# Side-chain preferences of a minibinder against a TraR/DksA family regulator

A phenylalanine carried on a loop was the most distinctive residue of the site on the target, a TraR/DksA family transcriptional regulator. An 83-residue minibinder gathered around its ring and extended across the neighbouring helices. All structures and binding outcomes described here were computed predictions, and none was measured experimentally.

Target sequence: MSEENLRQRLAYFQQRLEEAKRRHSAKEPHPRTFDSGYTTETFKTWGESISLINERLATINEQLKAEVRKSNPTREDL

Starting binder sequence: SAKILVKKIDKFISFIENYLASDEAKTMSPDKKQGLKNEIIQGKKVKNEVENTDLSPDKLKEYMSKLKNSKEPVADLTGIPPD

In silico complex, binder last:
């Protein structure tokens, strides 16, 4: 996966995180999906959404670190 | 329009089905997989209703909104924002 694609995904999930935190703090109900009324934990609360988004950000950041190292094999974590 | 909504639902369902068939989904927890499967199941029910019922504009708007809302948890679960 390209560094450009990873940075686009990073920006997407960073934006999602800030919006999810805002909605969580405002005590907004989680949006109604097609699966509204079924018991998946990931669709019920903003806290669950925030947890997943943080998981994605951690993964993307590790992938970016590896991709940057691949482009600059003699430079580590500058 | 109903035709546009059906096309969008099909695209959304195909995205999830392709992800579930991928190697990345093989390490996904059963609960997260079930979440994706439930969106497919309910999306197909909505598609069938839109295709077979003359729905009001308000109901079409409701389903378009639910589709938009469903894309966020799908992105969170897969790590890939759907189109």
């Amino acid at each position: 996966m390209s560094e450009e694609n990873l940075r686009q995904r990073l920006a997407y999930f960073q934006q999602r995180l800030e919006e999810a935190k805002r909605r969580h703090s405002a005590k907004e109900p989680h949006p109604r999906t097609f699966d509204s009324g079924y018991t998946t934990e990931t669709f019920k609360t903003w806290g669950e959404s925030i947890s997943l988004i943080n998981e994605r950000l951690a993964t993307i950041n590790e992938q970016l670190k590896a991709e940057v190292r691949k482009s600059n094999p003699t430079r580590e974590d500058l | 329009s109903a035709k546009i909504l059906v096309k969008k639902i099909d695209k959304f369902i195909s995205f999830i089905e392709n992800y579930l068939a991928s190697d990345e989904a093989k390490t996904m927890s059963p609960d997260k997989k079930q979440g994706l499967k439930n969106e497919i199941i309910q999306g197909k029910k909505v598609k069938n209703e839109v295709e077979n019922t003359d729905l009001s504009p308000d109901k079409l708007k409701e389903y378009m909104s639910k589709l938009k809302n469903s894309k966020e948890p799908v992105a969170d679960l897969t790590g890939i924002p759907p189109d």

In the starting complex, that phenylalanine, target F34, was surrounded by binder I9 and F12 from helix 1, Q42 and V46 from helix 3, and K66 and L67 from helix 4. Binder N69 and S70 hydrogen-bonded to the backbone of the same target loop. The end of binder helix 4 and the tail beyond it lay on the target's helices, where binder D76 formed a salt bridge with target R16. Each mutant was made from the best design so far, called the template, and compared with it.

## Helix 4 and the flank of helix 3

In complex with the target, T78E was predicted to be a strongly affinity-reducing swap. Binder T78, at the end of helix 4, had only grazed target R56. Although a glutamate might have paired with that arginine, the mutant could not be placed on the target with confidence. The slight original contact did not explain so large a loss, and threonine was retained.

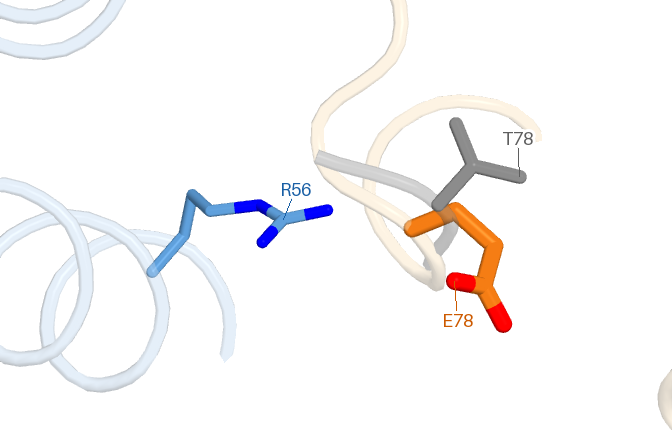
Binder swap T78E near target R56, with the old side chain in gray, the new one in orange and the target in blue. Throughout, dashed lines are the polar contacts of just the one model drawn; only those that persist from model to model count as bonds in the text.

K45S, when placed in the template, left modelled binding about where it was. The lysine, on binder helix 3, had merely brushed target Y38, and the serine found no lasting partner. Binder P81 gained contact with target R9, to no evident benefit. The lysine appeared to contribute little, and the swap was not carried forward.

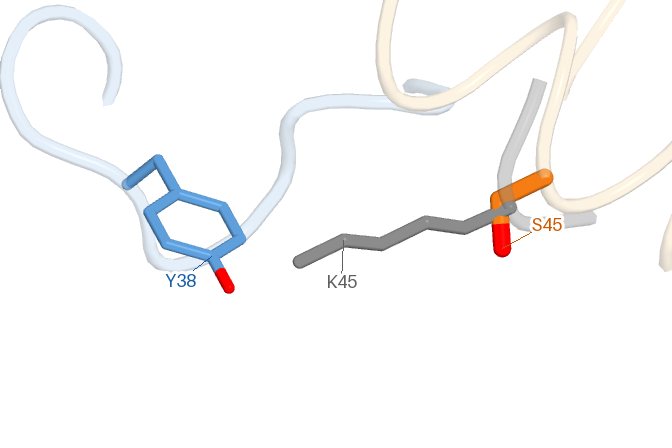
Binder swap K45S beside target Y38.

P73Y was computed to be highly favorable for binding. The proline in binder helix 4 had rested on target F43, whereas the tyrosine reached target T33 and K44. Binder E39 also gained a salt bridge with target K44, and binder S70 settled against target F34, although binder L77 lost its backbone hydrogen bond to target R56. The larger ring probably filled space beside the target loop, and removing a proline may also have steadied the helix. This mutant became the template.

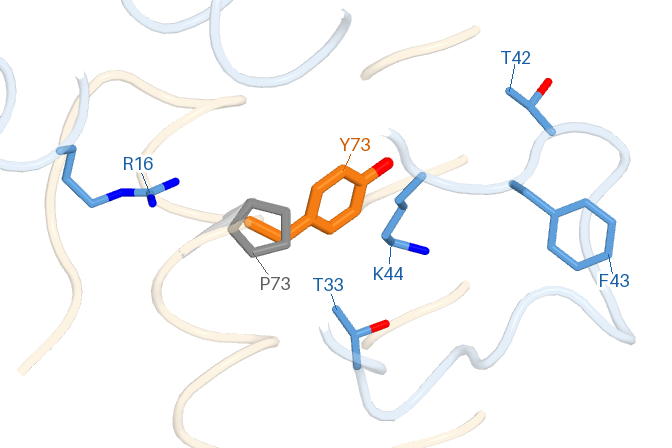
Binder swap P73Y among target R16, T33, T42, F43 and K44.

Were L77F adopted, the target was expected to be held more weakly. Both side chains at this helix 4 position lay against target L52. The mutant even recovered the backbone hydrogen bond to target R56, and binder Q42 gained contact with target Y38. The contacts therefore did not account for the loss, though a rigid ring may have fitted less comfortably. Leucine stayed.

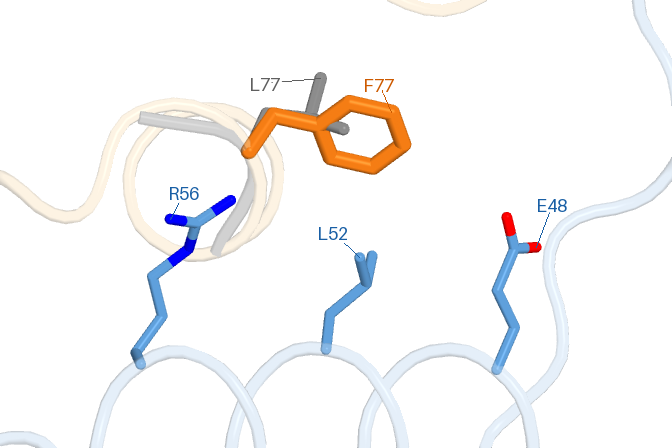
Binder swap L77F with target E48, L52 and R56.

The G35Y mutant was approximately affinity-neutral in the prediction. Glycine had offered no stable contact from binder helix 3, while tyrosine hydrogen-bonded to target T33 and leaned on target D35 and K44. Elsewhere, binder Y73 reached target H30 and binder D76 bonded to target S49, but binder K32 lost a salt bridge with target E55. Gains and losses may have cancelled, and the template was unchanged.

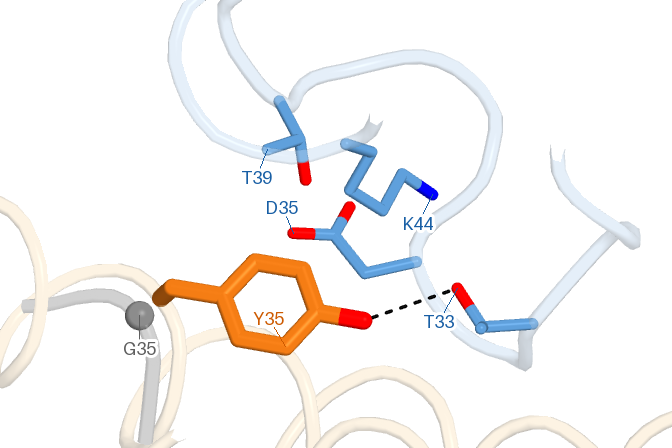
Binder swap G35Y with target T33, D35, T39 and K44.

Introducing Q42N into the template scarcely moved predicted binding. Like glutamine, the shorter asparagine on binder helix 3 sat against target F34 and D35, and it added a hydrogen bond to the latter. Such a bond can yield little when it replaces bonds to water, which may have been the case here. Glutamine was kept.

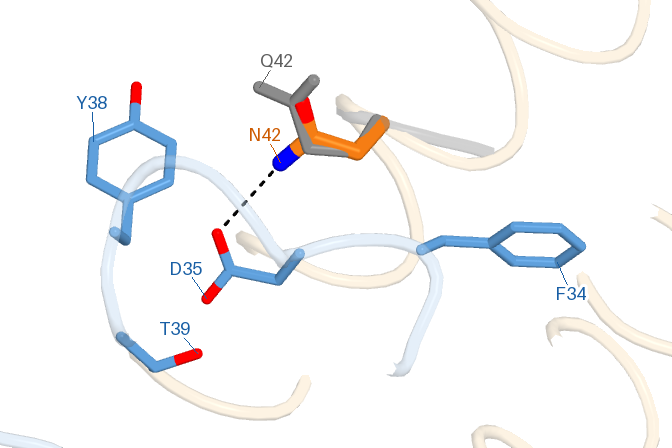
Binder swap Q42N with target F34, D35, Y38 and T39.

## Contacts with the target's helices

G79Y was modelled as very unfavorable for binding. The glycine, just past binder helix 4, had lain lightly against target R9, F13 and R56. Tyrosine hydrogen-bonded to target R56 and touched target T59, but binder A75 left target F13 and binder K32 lost its salt bridge with target E55. Glycine permits tight turns at helix ends, so a bulky replacement may have distorted the path of the tail. The swap was dropped.

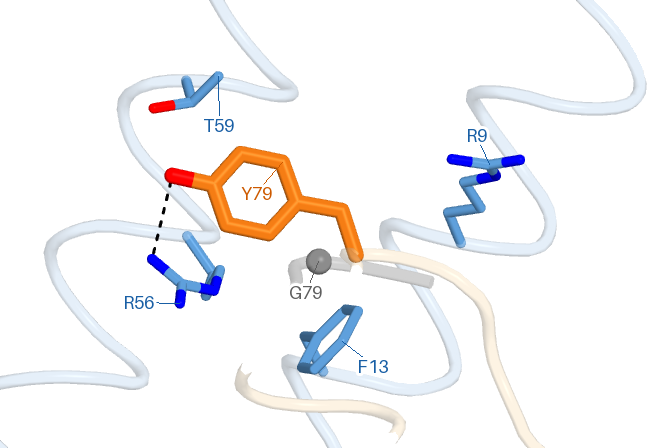
Binder swap G79Y with target R9, F13, R56 and T59.

With E72W in place, the binder was predicted to hold the target more weakly. The glutamate on binder helix 4 had formed a salt bridge with target R16. Tryptophan remained against that arginine and extended to target R23, but offered neither a complementary charge. The wider contact apparently did not repay the lost ion pair, and the template stood.

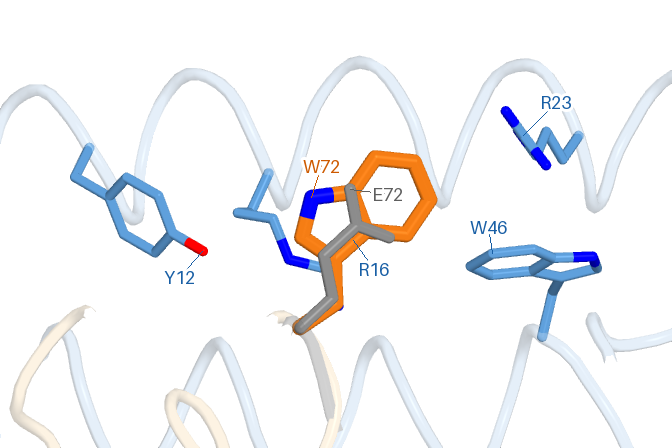
Binder swap E72W with target Y12, R16, R23 and W46.

## Around the target loop

Q42T was an affinity-reducing swap in the computed complex. Threonine preserved the glutamine's contacts with target F34 and D35, added target Y38, and hydrogen-bonded to the backbone of target D35. However, binder E39 lost its salt bridge with target K44. Since asparagine had been tolerated, shortening alone was an unlikely cause; threonine's branching near the backbone may have suited helix 3 poorly. It was not retained.

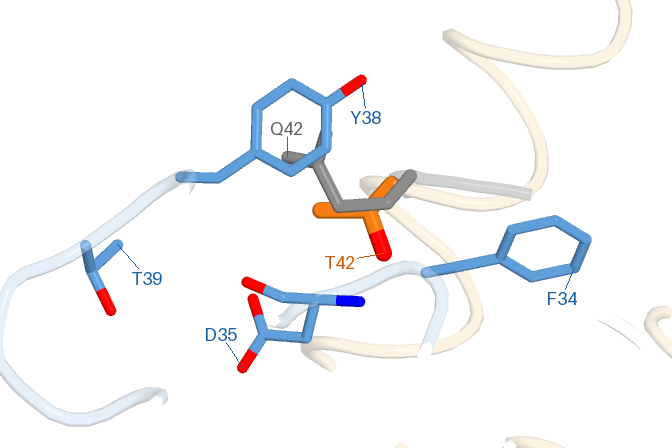
Binder swap Q42T with target F34, D35, Y38 and T39.

K66Y, placed in the template, shifted predicted binding sharply for the worse. The lysine on binder helix 4 had stretched along target R32, T33 and F34, whereas tyrosine made no persistent contact. The binder changed position and formed new polar contacts, but its I9 and F12 came away from target F34. The broad, stiff ring probably could not fit where a flexible chain had lain, and the mutant was set aside.

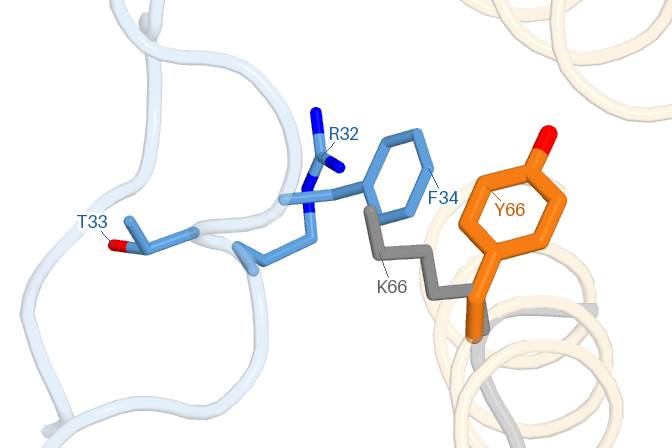
Binder swap K66Y beside target R32, T33 and F34.

G35Y+K66L+E72D was favorable for modelled binding. Binder Y35 hydrogen-bonded to target T33 and met target D35, where glycine had lacked a partner. Binder L66 kept the lysine's contacts with target R32 and F34 without placing a positive charge beside the arginine. Binder D72 preserved the salt bridge with target R16 and added a hydrogen bond to target Y12.

Contacts elsewhere changed much as they had with G35Y alone. Because that swap had been neutral, the gain plausibly involved one or both of its companions, but their contributions could not be separated. All three swaps entered the template.

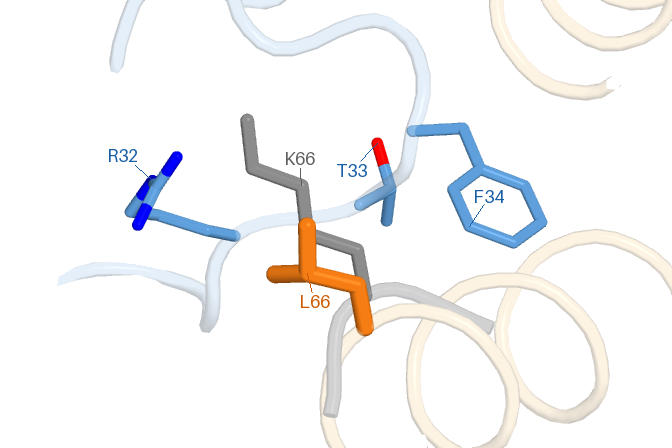
Binder swap K66L beside target R32, T33 and F34.

## The end of helix 4 and the tail

Adopting D76L was expected to loosen the hold on the target. The aspartate on binder helix 4 had paired with target R16 and hydrogen-bonded to target S49 while lying against target L52 and I53. Leucine kept the nonpolar contacts and the backbone bond to target R56, and reached target F13, but gave up the polar side-chain bonds. Binder Y73 and P81 also parted from target H30 and F13, respectively. Despite its hydrophobic neighbours, this position seemed to favor a carboxylate, and aspartate remained.

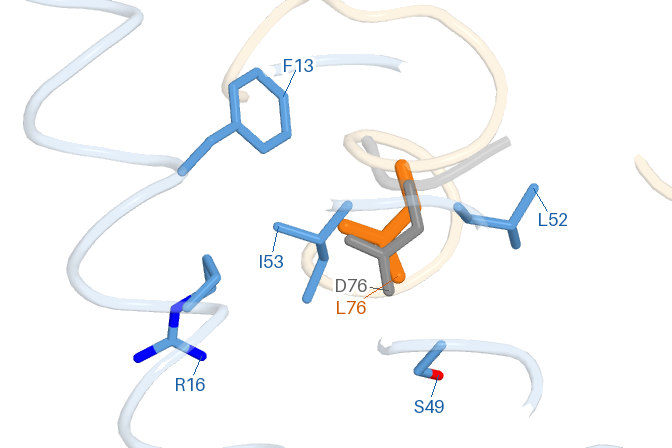
Binder swap D76L among target F13, R16, S49, L52 and I53.

The K71Y+T78F+P81E mutant had greatly reduced predicted affinity. In the template, binder K71 and T78 on helix 4 had only skimmed target Y12 and R56, respectively, while binder P81 in the tail had nestled against target R9, Y12 and F13. No reliable arrangement emerged for the mutant complex. Placing a charge on that partly aromatic patch may have been costly, as may replacing T78 again, but no single swap could be blamed. None was kept.

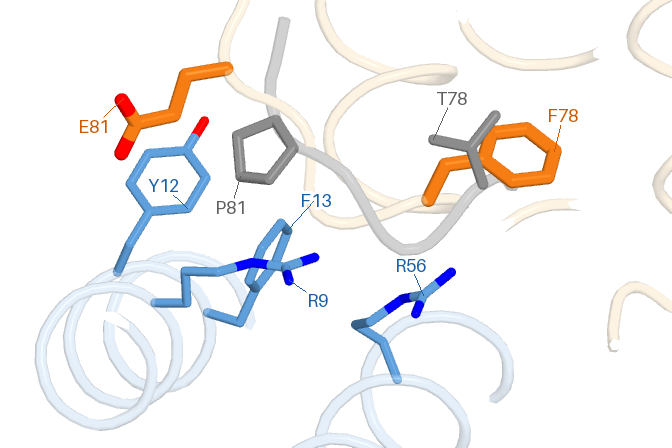
Binder swaps P81E and T78F with target R9, Y12, F13 and R56.

## Helix 1 and the start of helix 3

N18D, when added to the template, left computed binding essentially unchanged. Neither asparagine nor aspartate at this position on binder helix 1 engaged the target. The new charge was presumably too remote to matter, and asparagine was retained.

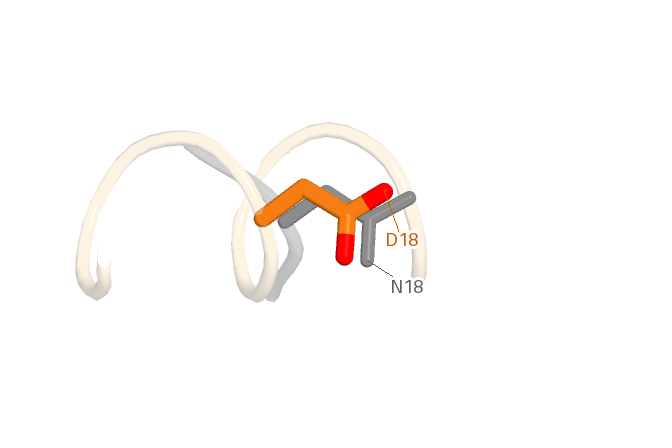
Binder swap N18D, with no target residue near enough to be drawn.

D31F was predicted to be roughly neutral for binding. The aspartate on binder helix 3 had lacked a regular partner, and phenylalanine reached target F43. An aromatic contact at the rim may have buried too little surface to help. The template did not change.

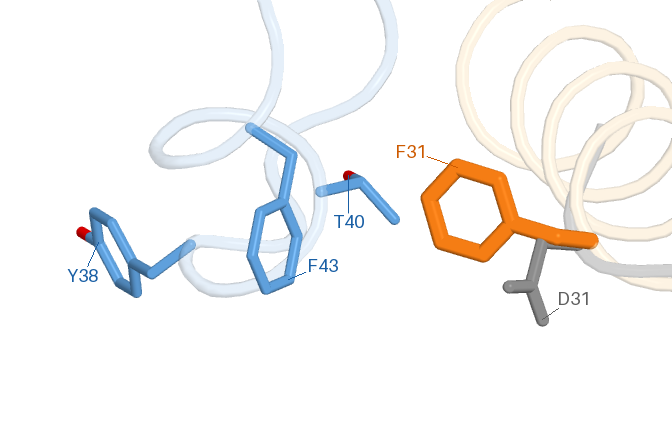
Binder swap D31F with target Y38, T40 and F43.

With K32H adopted, the target was expected to be held more tightly. In this template, the lysine on binder helix 3 had formed a salt bridge with target E48, whereas histidine made only glancing contact with target T42. Nearby, binder Y35 left target T33 and D35, settled against target T42 and F43, and hydrogen-bonded to target T39. Binder E39 lost its hydrogen bond to target T33. The benefit was thus probably indirect, arising from a better seat for the tyrosine. This mutant became the template.

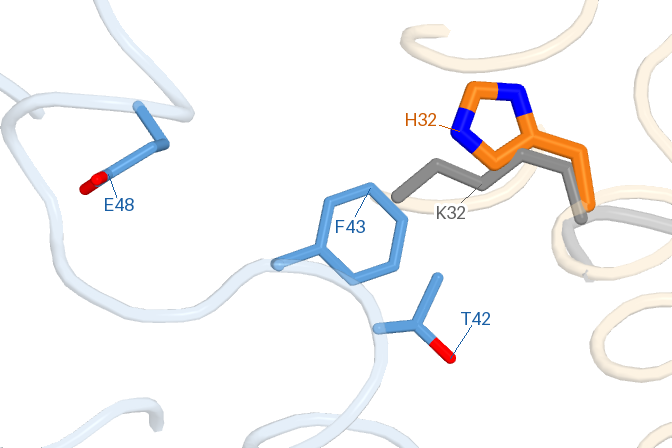
Binder swap K32H with target T42, F43 and E48.

## Helices 3 and 4 against the loop

G43R+S70Y+Y73V was a severely affinity-reducing combination in the modelled complex. Binder G43 on helix 3 had been in faint contact with target F34, and arginine instead formed a salt bridge with target D35. On helix 4, binder Y70 met target P31 but lacked the serine's hydrogen bond to the backbone of target F34. Binder V73 still touched target H30, P31 and F43, but lost the tyrosine's hydrogen bond to H30 and its reach to target T33 and T39.

The binder moved, separating its I9 and F12 from target F34 and breaking the bond between its Y35 and target T39. Crowding beside the loop and the smaller residue at position 73 were both plausible causes, though neither was isolated. The template was kept.

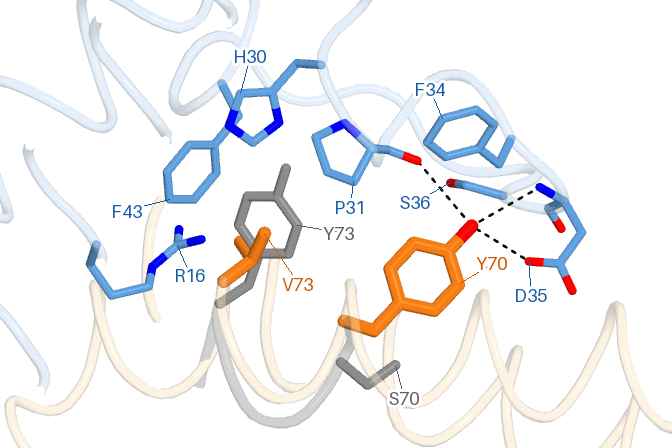
Binder swaps Y73V and S70Y with target residues including H30, P31, F34, D35 and F43.

## The assembled interface

The best design was P73Y+G35Y+K66L+E72D+K32H. It was predicted to bind far better than the starting binder, and its interface was modelled with confidence.

Final binder sequence: SAKILVKKIDKFISFIENYLASDEAKTMSPDHKQYLKNEIIQGKKVKNEVENTDLSPDKLKEYMSLLKNSKDYVADLTGIPPD

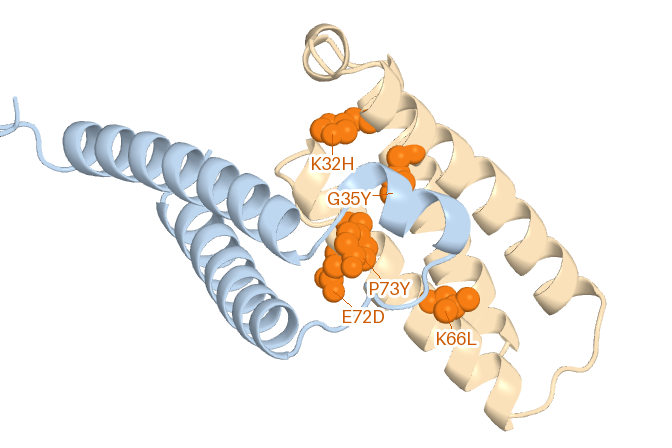
The whole final complex, with the target in pale blue, the binder in pale orange and side chains that differ from the start as orange spheres.

The predictions favored a largely hydrophobic enclosure for target F34, built from binder I9, F12, V46, L66 and L67, with binder E39, N69 and S70 hydrogen-bonding to the loop backbone. Binder position 66 accommodated lysine or leucine, and position 42 accepted either amide side chain. Tyrosine at binder position 73 gave the largest step in predicted binding and ultimately spanned the target loop and the adjoining helix. Tyrosine at binder position 35 was neutral alone, but appeared useful alongside histidine at position 32.

Against the target's helices, the predictions favored acidic side chains at binder positions 72 and 76, both paired with target R16. Compact nonpolar residues completed that surface, with binder A75, L77, I80 and P81 covering target R9, Y12, F13 and F43.

The predictions disfavored tyrosine at binder positions 66 and 79, phenylalanine at 77, threonine at 42, glutamate at 78, and hydrophobic replacements for the acids facing target R16. Added contacts were often no advantage in themselves. The favored designs kept target F34 enclosed and target R16 paired, and left binder T78 and G79 intact where helix 4 turned into the tail.